The surface this binder covers on its target, a protein serine/threonine phosphatase from Pseudomonadota, consists of an exposed beta strand, the helix beside it and a few surrounding loops. The binder, a 92-residue miniprotein, lays its fourth strand along the target's strand and rests its own helix against the target's helix. All structures and outcomes here are computed, so statements about binding are predictions with no affinity measurement behind them.

The target sequence is MQTELEFYQLSSVGDREINQDCMAHRVCADYAVFVVADGLGGHQAGEKASRFFCQGLIEQAQAFQSQVKRQPEQGMRDWIAAAVNRMRDLFGDDPFAADAHTTCAILFLDDSRVITAHCGDSRIYRLNPSQVVWRTKDHSLTQQLFDEGEISEWEMGIHPEQNKLTRSINVVNPGAVDIRAFTAMQSGETIILCSDGFWESIKEQEFLQLSQPVSGKGELKKMAQMSILRAQGRSDNCTVQWVRKR

The binder starts as MEVIKEIETKDYLVAVLGIKIPAGKSPKKEEIGIMIMVIRLYKKENGKLKLVDTVSYIMFGNSLDEEEFKEYIKKIGEEIQKLFLKERENEK

Structure prediction before any mutation:
Amino acid sequence: MQTELEFYQLSSVGDREINQDCMAHRVCADYAVFVVADGLGGHQAGEKASRFFCQGLIEQAQAFQSQVKRQPEQGMRDWIAAAVNRMRDLFGDDPFAADAHTTCAILFLDDSRVITAHCGDSRIYRLNPSQVVWRTKDHSLTQQLFDEGEISEWEMGIHPEQNKLTRSINVVNPGAVDIRAFTAMQSGETIILCSDGFWESIKEQEFLQLSQPVSGKGELKKMAQMSILRAQGRSDNCTVQWVRKR
Amino acid sequence: MEVIKEIETKDYLVAVLGIKIPAGKSPKKEEIGIMIMVIRLYKKENGKLKLVDTVSYIMFGNSLDEEEFKEYIKKIGEEIQKLFLKERENEK
């Protein structure tokens, strides 16, 4: 994986006072993992939640990677449970831990497949130069409205209830995580992991600007800046990882 | 990016690198910045270093000053350095 992947990443506070997002990755010879987490909670608990989840996940990647390869769904569930246990330990006796939440968007790669796990409205997009192949479905009120035909795809980002999650990670009551397995990345394909501050101001077809053969760090930076500018002083924390198979 | 700490064994080098990039100040006058920590595992081969594993954390130090940032990176880096070396002992 180390020599077959090209990746870039960006995060910005946007127009908020604090950035409660976190992202991390581990890239070695035979697998890679990428994670974006969007923290929710006051008194610094939100930034702790996203940070402690990312730390717990990455620290334990090697211990769980073989099980994930053999049993993708159970392996990912066990690994995420271990990350939540680590979060709990890292919070210790913090009185705000019970009210702290985080989303997660997790990408696990090897030569055989793509495995995704997510909870909340941070997203994973698989792209080729011609199309958005798929994206994760949000655990949110607006995703439910979209699925029921009440709003369009682009209305999800601007809807008054856009920030209403139906699932999230929490050390007391962790939400259910959706886990999917897909075919291995093909050369020239791109996977994007992002928090809602990136995707909510970007039309789905505009993601194809990131999936062209010439796309790279410059195009990613431009699109993140565009996302922030389109929010007209109201942008959320904006976090994105761009991953390309060579 | 600055090397914060290295641990060297017979067969391996583990380096913790970090950087804090300024991104302005909050309305409360707290510095907002991007904290990047990278932990690299190198294998020693024929007098050269080969990069074999990388971990990266990208997070925000909304309230951390430079010394708090370095201390935080050092603590996490030490934990991951130990894990990297332990994982490689099991491969011998």

At the outset, binder residues Thr54, Ser56 and Ile58 form backbone hydrogen bonds with target residues Val27, His25 and Met23, respectively. Each variant makes one substitution in the binder and is compared with the current lead, the best design so far.

We begin with p.Glu87Asn, in the binder's helix, where the glutamate forms a salt bridge with target Arg26 and lies against target Gln62. This variant is less likely to bind, by the model. It cannot be placed on the target with confidence, perhaps because a shorter, neutral side chain cannot maintain the salt bridge. The starting design remains the current lead.

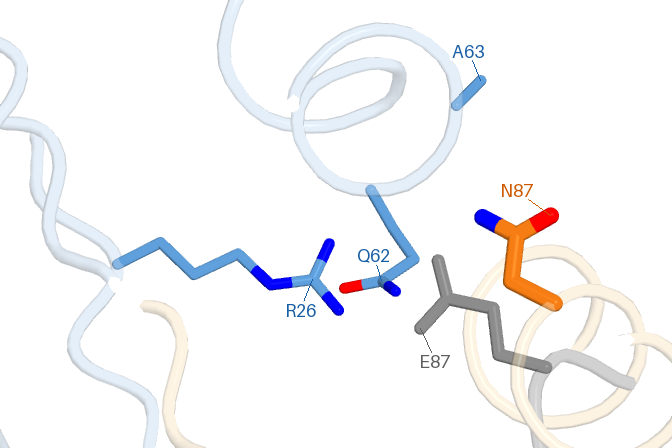
The p.Glu87Asn site with target Arg26, Gln62 and Ala63, showing the old side chain in gray, the new one in orange and target residues in blue. Here and below, any dashes link polar atoms that lie close in one sampled model; a bond that most other predictions lack is treated as absent in the text.

On the binder's pairing strand, p.Met59Arg replaces a methionine that rests against target Arg51. The modelled interface deteriorates, and methionine stays. No dependable bound arrangement emerges, but putting one positive charge beside another is a plausible cause.

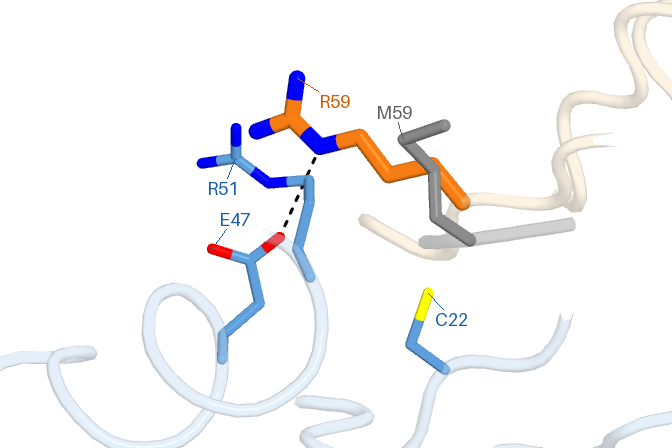
The p.Met59Arg site with target Cys22, Glu47 and Arg51.

Along the same strand, p.Val55Pro changes a valine that touches target Arg26 and Ile58. The model rates this variant less likely to bind, so it is dropped. Its position on the target is uncertain. Proline lacks an amide hydrogen and constrains the backbone, which probably disturbs the strand.

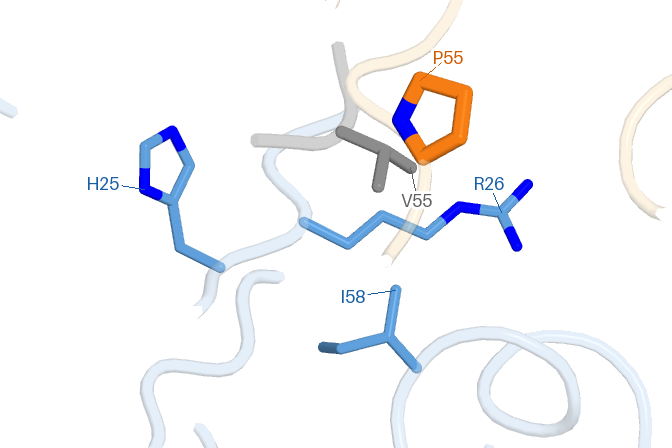
The p.Val55Pro variant laid onto the earlier design's pose, with target His25, Arg26 and Ile58.

With p.Tyr57Trp, we alter a tyrosine that contacts target Gln55 and Ile58 and hydrogen-bonds to the Gln55 backbone. The modelled interface holds about level, and the current lead stands. Tryptophan lies against target Ala24 and Gln55 without the hydrogen bond, so new packing may offset what is lost.

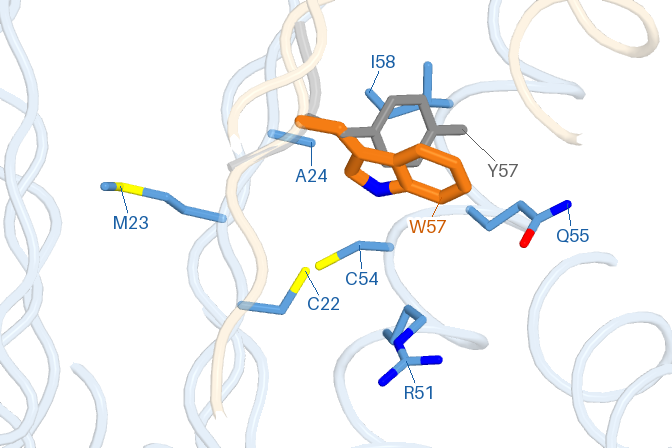
The p.Tyr57Trp site with target residues including Ala24, Gln55 and Ile58.

The substitution p.Val52Ile sits early in the pairing strand, where valine only grazes target Gln2, Cys28 and Ala29. Here the modelled interface improves, and the variant becomes the current lead. Ile52 makes a backbone hydrogen bond to target Gln2, while binder Pro27 loses touch with target Glu17. Since the new bond uses the backbone, any benefit from the larger side chain may be indirect.

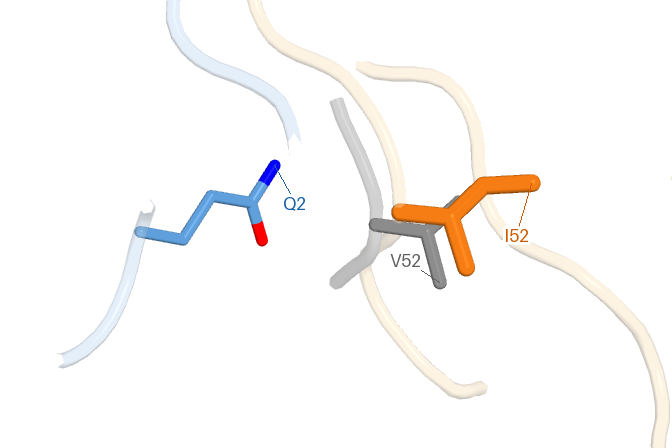
The p.Val52Ile site with target Gln2.

Next door, p.Asp53Glu lengthens an aspartate that forms a salt bridge with target Arg26 and touches target Cys28. Binding becomes less likely, by the model, and aspartate is retained. Glutamate makes both of the same contacts, so these do not explain the result.

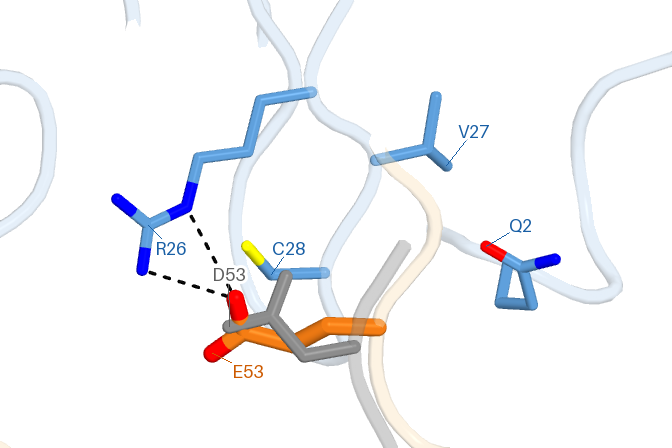
The p.Asp53Glu site with target Gln2, Arg26, Val27 and Cys28.

Now p.Tyr57Phe removes the hydroxyl from a ring that, in the current lead, contacts target Ala24, Gln55 and Ile58. The variant is about as likely to bind, by the model, and is not adopted. Phenylalanine touches target Ala24, Cys54 and Gln55. Elsewhere, binder Pro27 regains target Glu17, and binder Asn62 hydrogen-bonds to the backbone of target Asn19. In this background, the hydroxyl seems dispensable.

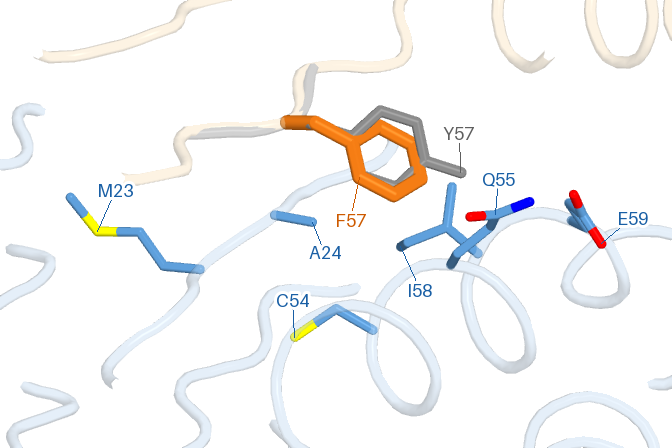
The p.Tyr57Phe site with target residues including Ala24, Cys54, Gln55 and Ile58.

In the binder's helix, p.Ile76Asn replaces an isoleucine that just brushes target Gln55. The modelled interface deteriorates sharply, and isoleucine stays. No reliable placement is found. So light a contact hardly accounts for this; the hydrophobic side chain may instead help hold the binder's helix against its own sheet.

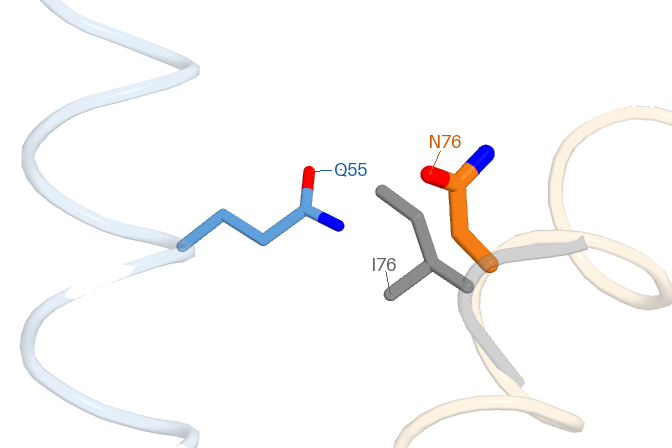
The p.Ile76Asn site with target Gln55.

One helical turn earlier, p.Tyr72Gln changes a tyrosine that lies against target Arg51 and hydrogen-bonds to both that residue and target Gln55. The result is a design less likely to bind, by the model, and it is set aside. Glutamine makes only glancing contact with Arg51, suggesting that the site needs tyrosine's reach and broad ring.

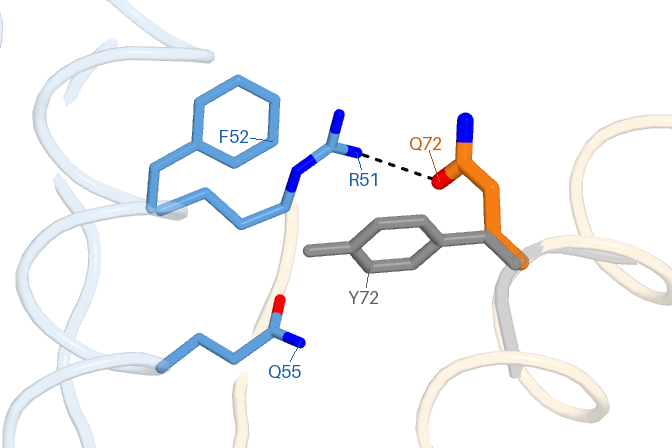
The p.Tyr72Gln site with target Arg51, Phe52 and Gln55.

With p.Asp53Gly, we return to the binder aspartate that pairs with target Arg26 and touches target Cys28. The model finds this variant far less likely to bind, leaving the current lead in place. It has no trustworthy bound position. Glycine removes the charge and may loosen the strand; given the glutamate result, side-chain length probably matters here as well as charge.

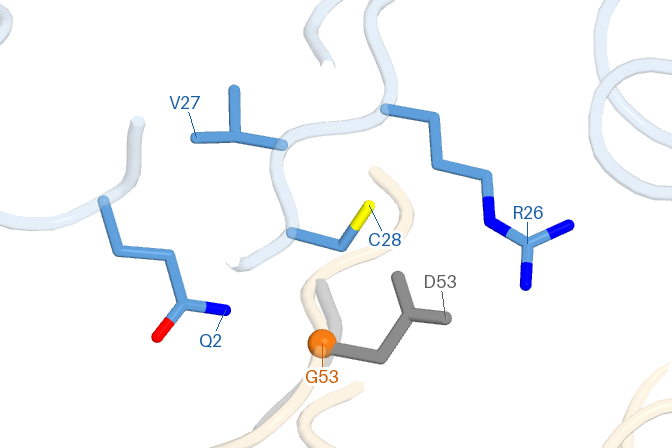
The p.Asp53Gly variant laid onto the earlier design's pose, with target Gln2, Arg26, Val27 and Cys28.

The substitution p.Ile58Val trims a binder residue that contacts target Gln9 and Met23 and pairs with the Met23 backbone. The modelled interface improves, making this the current lead, with Ile52 carried along. Valine keeps both interactions with Met23 and gives up Gln9, while binder Asn62 gains a hydrogen bond to the backbone of target Asn19. A small shift in how the strand sits may be responsible.

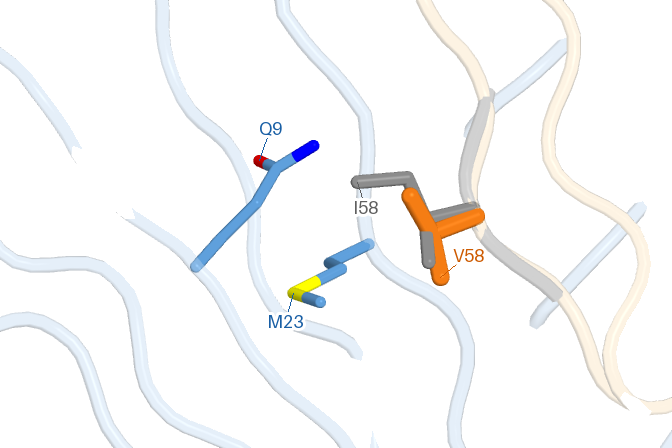
The p.Ile58Val site with target Gln9 and Met23.

At the far end of that strand, p.Phe60Ile replaces a ring spread across target Ser11, Ser12, Val13 and Asn19. A large deterioration of the modelled interface follows, so phenylalanine is kept. Isoleucine reaches only Ser11 and Asn19, and binder Asn62 loses its bond to the Asn19 backbone. The broad ring probably covers this patch and steadies the adjoining binder loop.

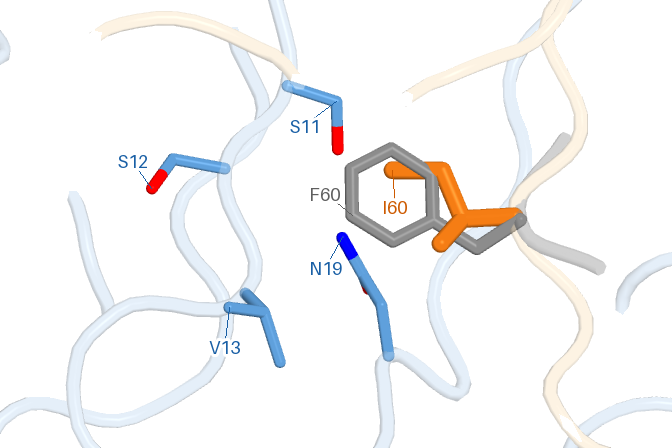
The p.Phe60Ile site with target Ser11, Ser12, Val13 and Asn19.

Then p.Val58Trp enlarges the binder valine that touches target Met23 and pairs with its backbone. The predicted likelihood of binding is essentially unchanged, and valine stays. Tryptophan preserves the Met23 interactions and reaches target Gln9, while binder Phe60 loses target Ser12. Evidently there is room here, so smaller size alone cannot explain valine's advantage over isoleucine.

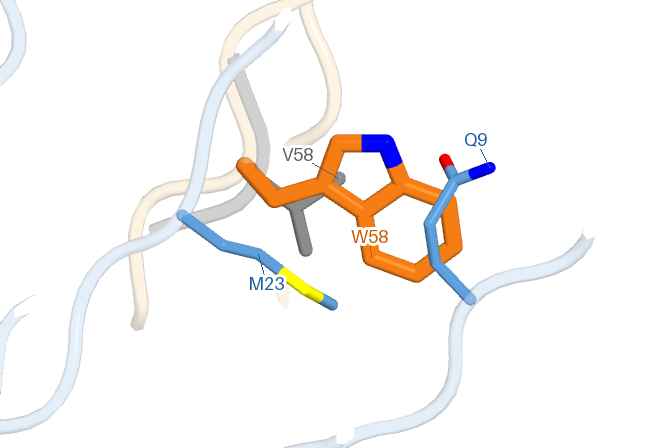
The p.Val58Trp site with target Gln9 and Met23.

In the binder's helix, p.Glu79Lys reverses the charge of a glutamate lying close to target Glu59. This variant is more likely to bind, by the model, and becomes the current lead, retaining Ile52 and Val58. Lysine packs against Glu59 and forms a salt bridge with it, although the positive target Arg86 is nearby. Further away, binder Phe60 loses target Ser12 but gains a backbone hydrogen bond to target Arg51, and binder Asn62 and Ser63 gain backbone hydrogen bonds to target Glu47. Turning repulsion into attraction plausibly lets the whole binder settle differently.

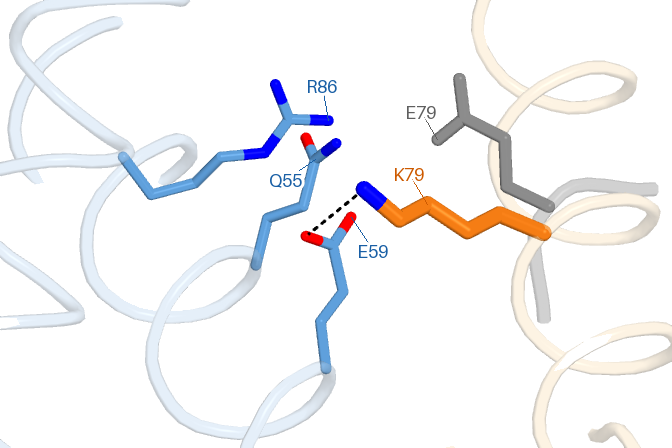
The p.Glu79Lys site with target Gln55, Glu59 and Arg86.

In the loop after the pairing strand, p.Asn62Leu changes a binder asparagine that touches target Ile18 and Glu47 and hydrogen-bonds to Glu47 and the backbone of target Asn19. The modelled interface deteriorates, and the substitution is discarded. Leucine rests on target Arg51 instead, and binder Ser63 loses its contacts with target Gln44 and Glu47. A nonpolar side chain apparently cannot sustain this polar network.

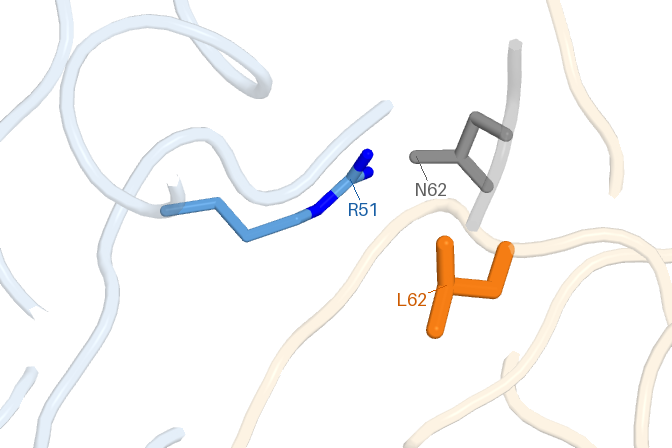
The p.Asn62Leu site with target Arg51, with the old binder laid onto the new pose.

We meet p.Tyr57Phe again, now in a binder carrying Val58 and Lys79, where the tyrosine still contacts target Ala24, Gln55 and Ile58. This time the variant is much less likely to bind, by the model, and tyrosine stays. Phenylalanine keeps those contacts and adds target Cys54, and binder Pro27 regains target Glu17. However, the backbone hydrogen bonds from binder Phe60 to target Arg51 and from binder Asn62 to target Glu47 disappear. The local contacts offer no explanation, but a substitution that is neutral in one background can be costly in another.

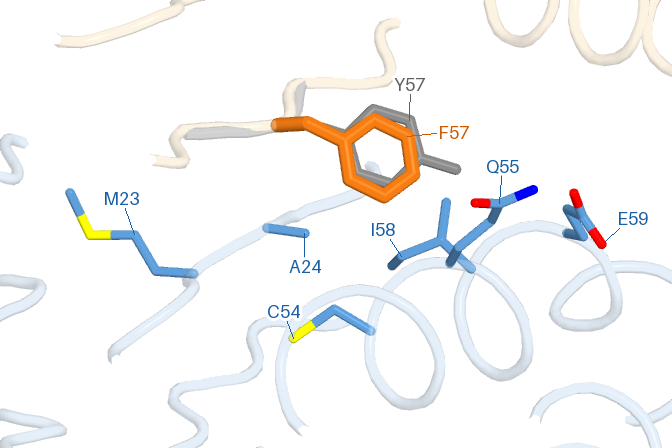
The p.Tyr57Phe site in the Lys79 background, with target residues including Ala24, Cys54, Gln55 and Ile58.

With p.Lys79Tyr, we replace the binder lysine that forms a salt bridge with target Glu59 and sits near target Arg86. The modelled interface deteriorates greatly, so lysine remains. Tyrosine still lies against Glu59, but the salt bridge is gone, as are those same backbone bonds from binder Phe60 and Asn62. Binder Tyr72 also loses target Phe52. Together with the glutamate comparison, this suggests that positive charge matters more than packing here.

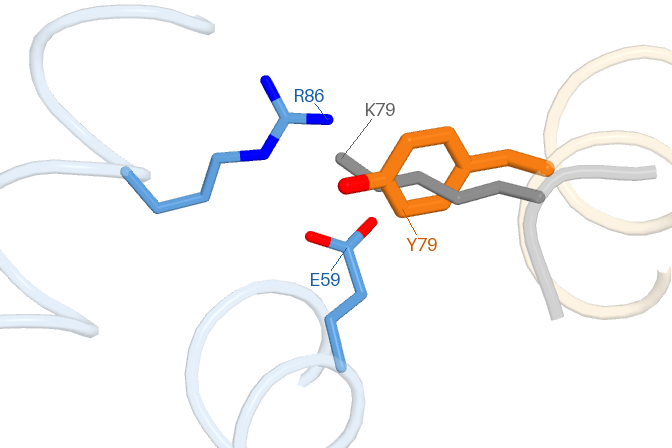
The p.Lys79Tyr site with target Glu59 and Arg86.

Further along the binder's helix, p.Phe84Leu changes a ring that rests against target Arg26. By the model, binding becomes far less likely, and the current lead is unchanged. Leucine scarcely reaches Arg26, and the positive binder Arg88 now lies close to that arginine. Binder Phe60 loses its backbone bond to target Arg51, and binder Asn62 its hydrogen bonds to target Glu47. An aromatic face probably suits arginine's flat, charged group better than a branched side chain does.

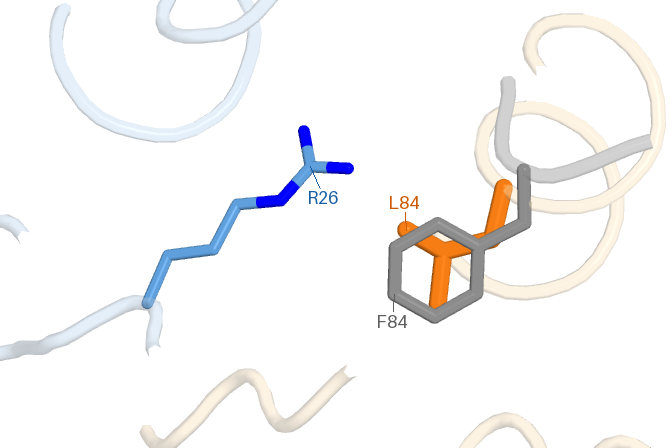
The p.Phe84Leu site with target Arg26.

The best design overall is therefore p.Val52Ile + p.Ile58Val + p.Glu79Lys. Its interface is predicted with confidence, and it is far more likely to bind, by the model, than the starting design.

Its sequence is MEVIKEIETKDYLVAVLGIKIPAGKSPKKEEIGIMIMVIRLYKKENGKLKLIDTVSYVMFGNSLDEEEFKEYIKKIGEKIQKLFLKERENEK

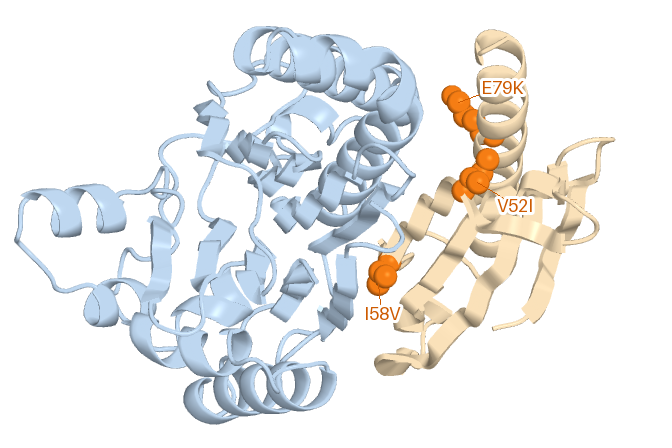
The whole final complex, with the target in pale blue, the binder in pale orange and the side chains that differ from the start as orange spheres.

So what does this target want? The predictions favor an unbroken binder strand whose positions 54, 56 and 58 pair with target Val27, His25 and Met23, with isoleucine at 52 and either valine or tryptophan at 58. Around target Arg26, they favor a short acid at binder position 53, glutamate at 87, an aromatic ring at 84 and valine at 55. Opposite target Glu59, they favor lysine at binder position 79.

Along the rest of the target's helix, the preferred binder residues are tyrosine at 57 and 72, methionine at 59 and isoleucine at 76. Near the target's loops, the model prefers the broad ring of binder Phe60 and the polar Asn62, which joins binder Ser63 in hydrogen-bonding to target Glu47. The predictions argue against proline or glycine in the pairing strand, positive charge facing target Arg51, negative charge facing target Glu59, and smaller replacements for binder Phe60, Tyr72 or Phe84. They also caution against assuming that a tolerated substitution stays harmless once the rest of the binder changes.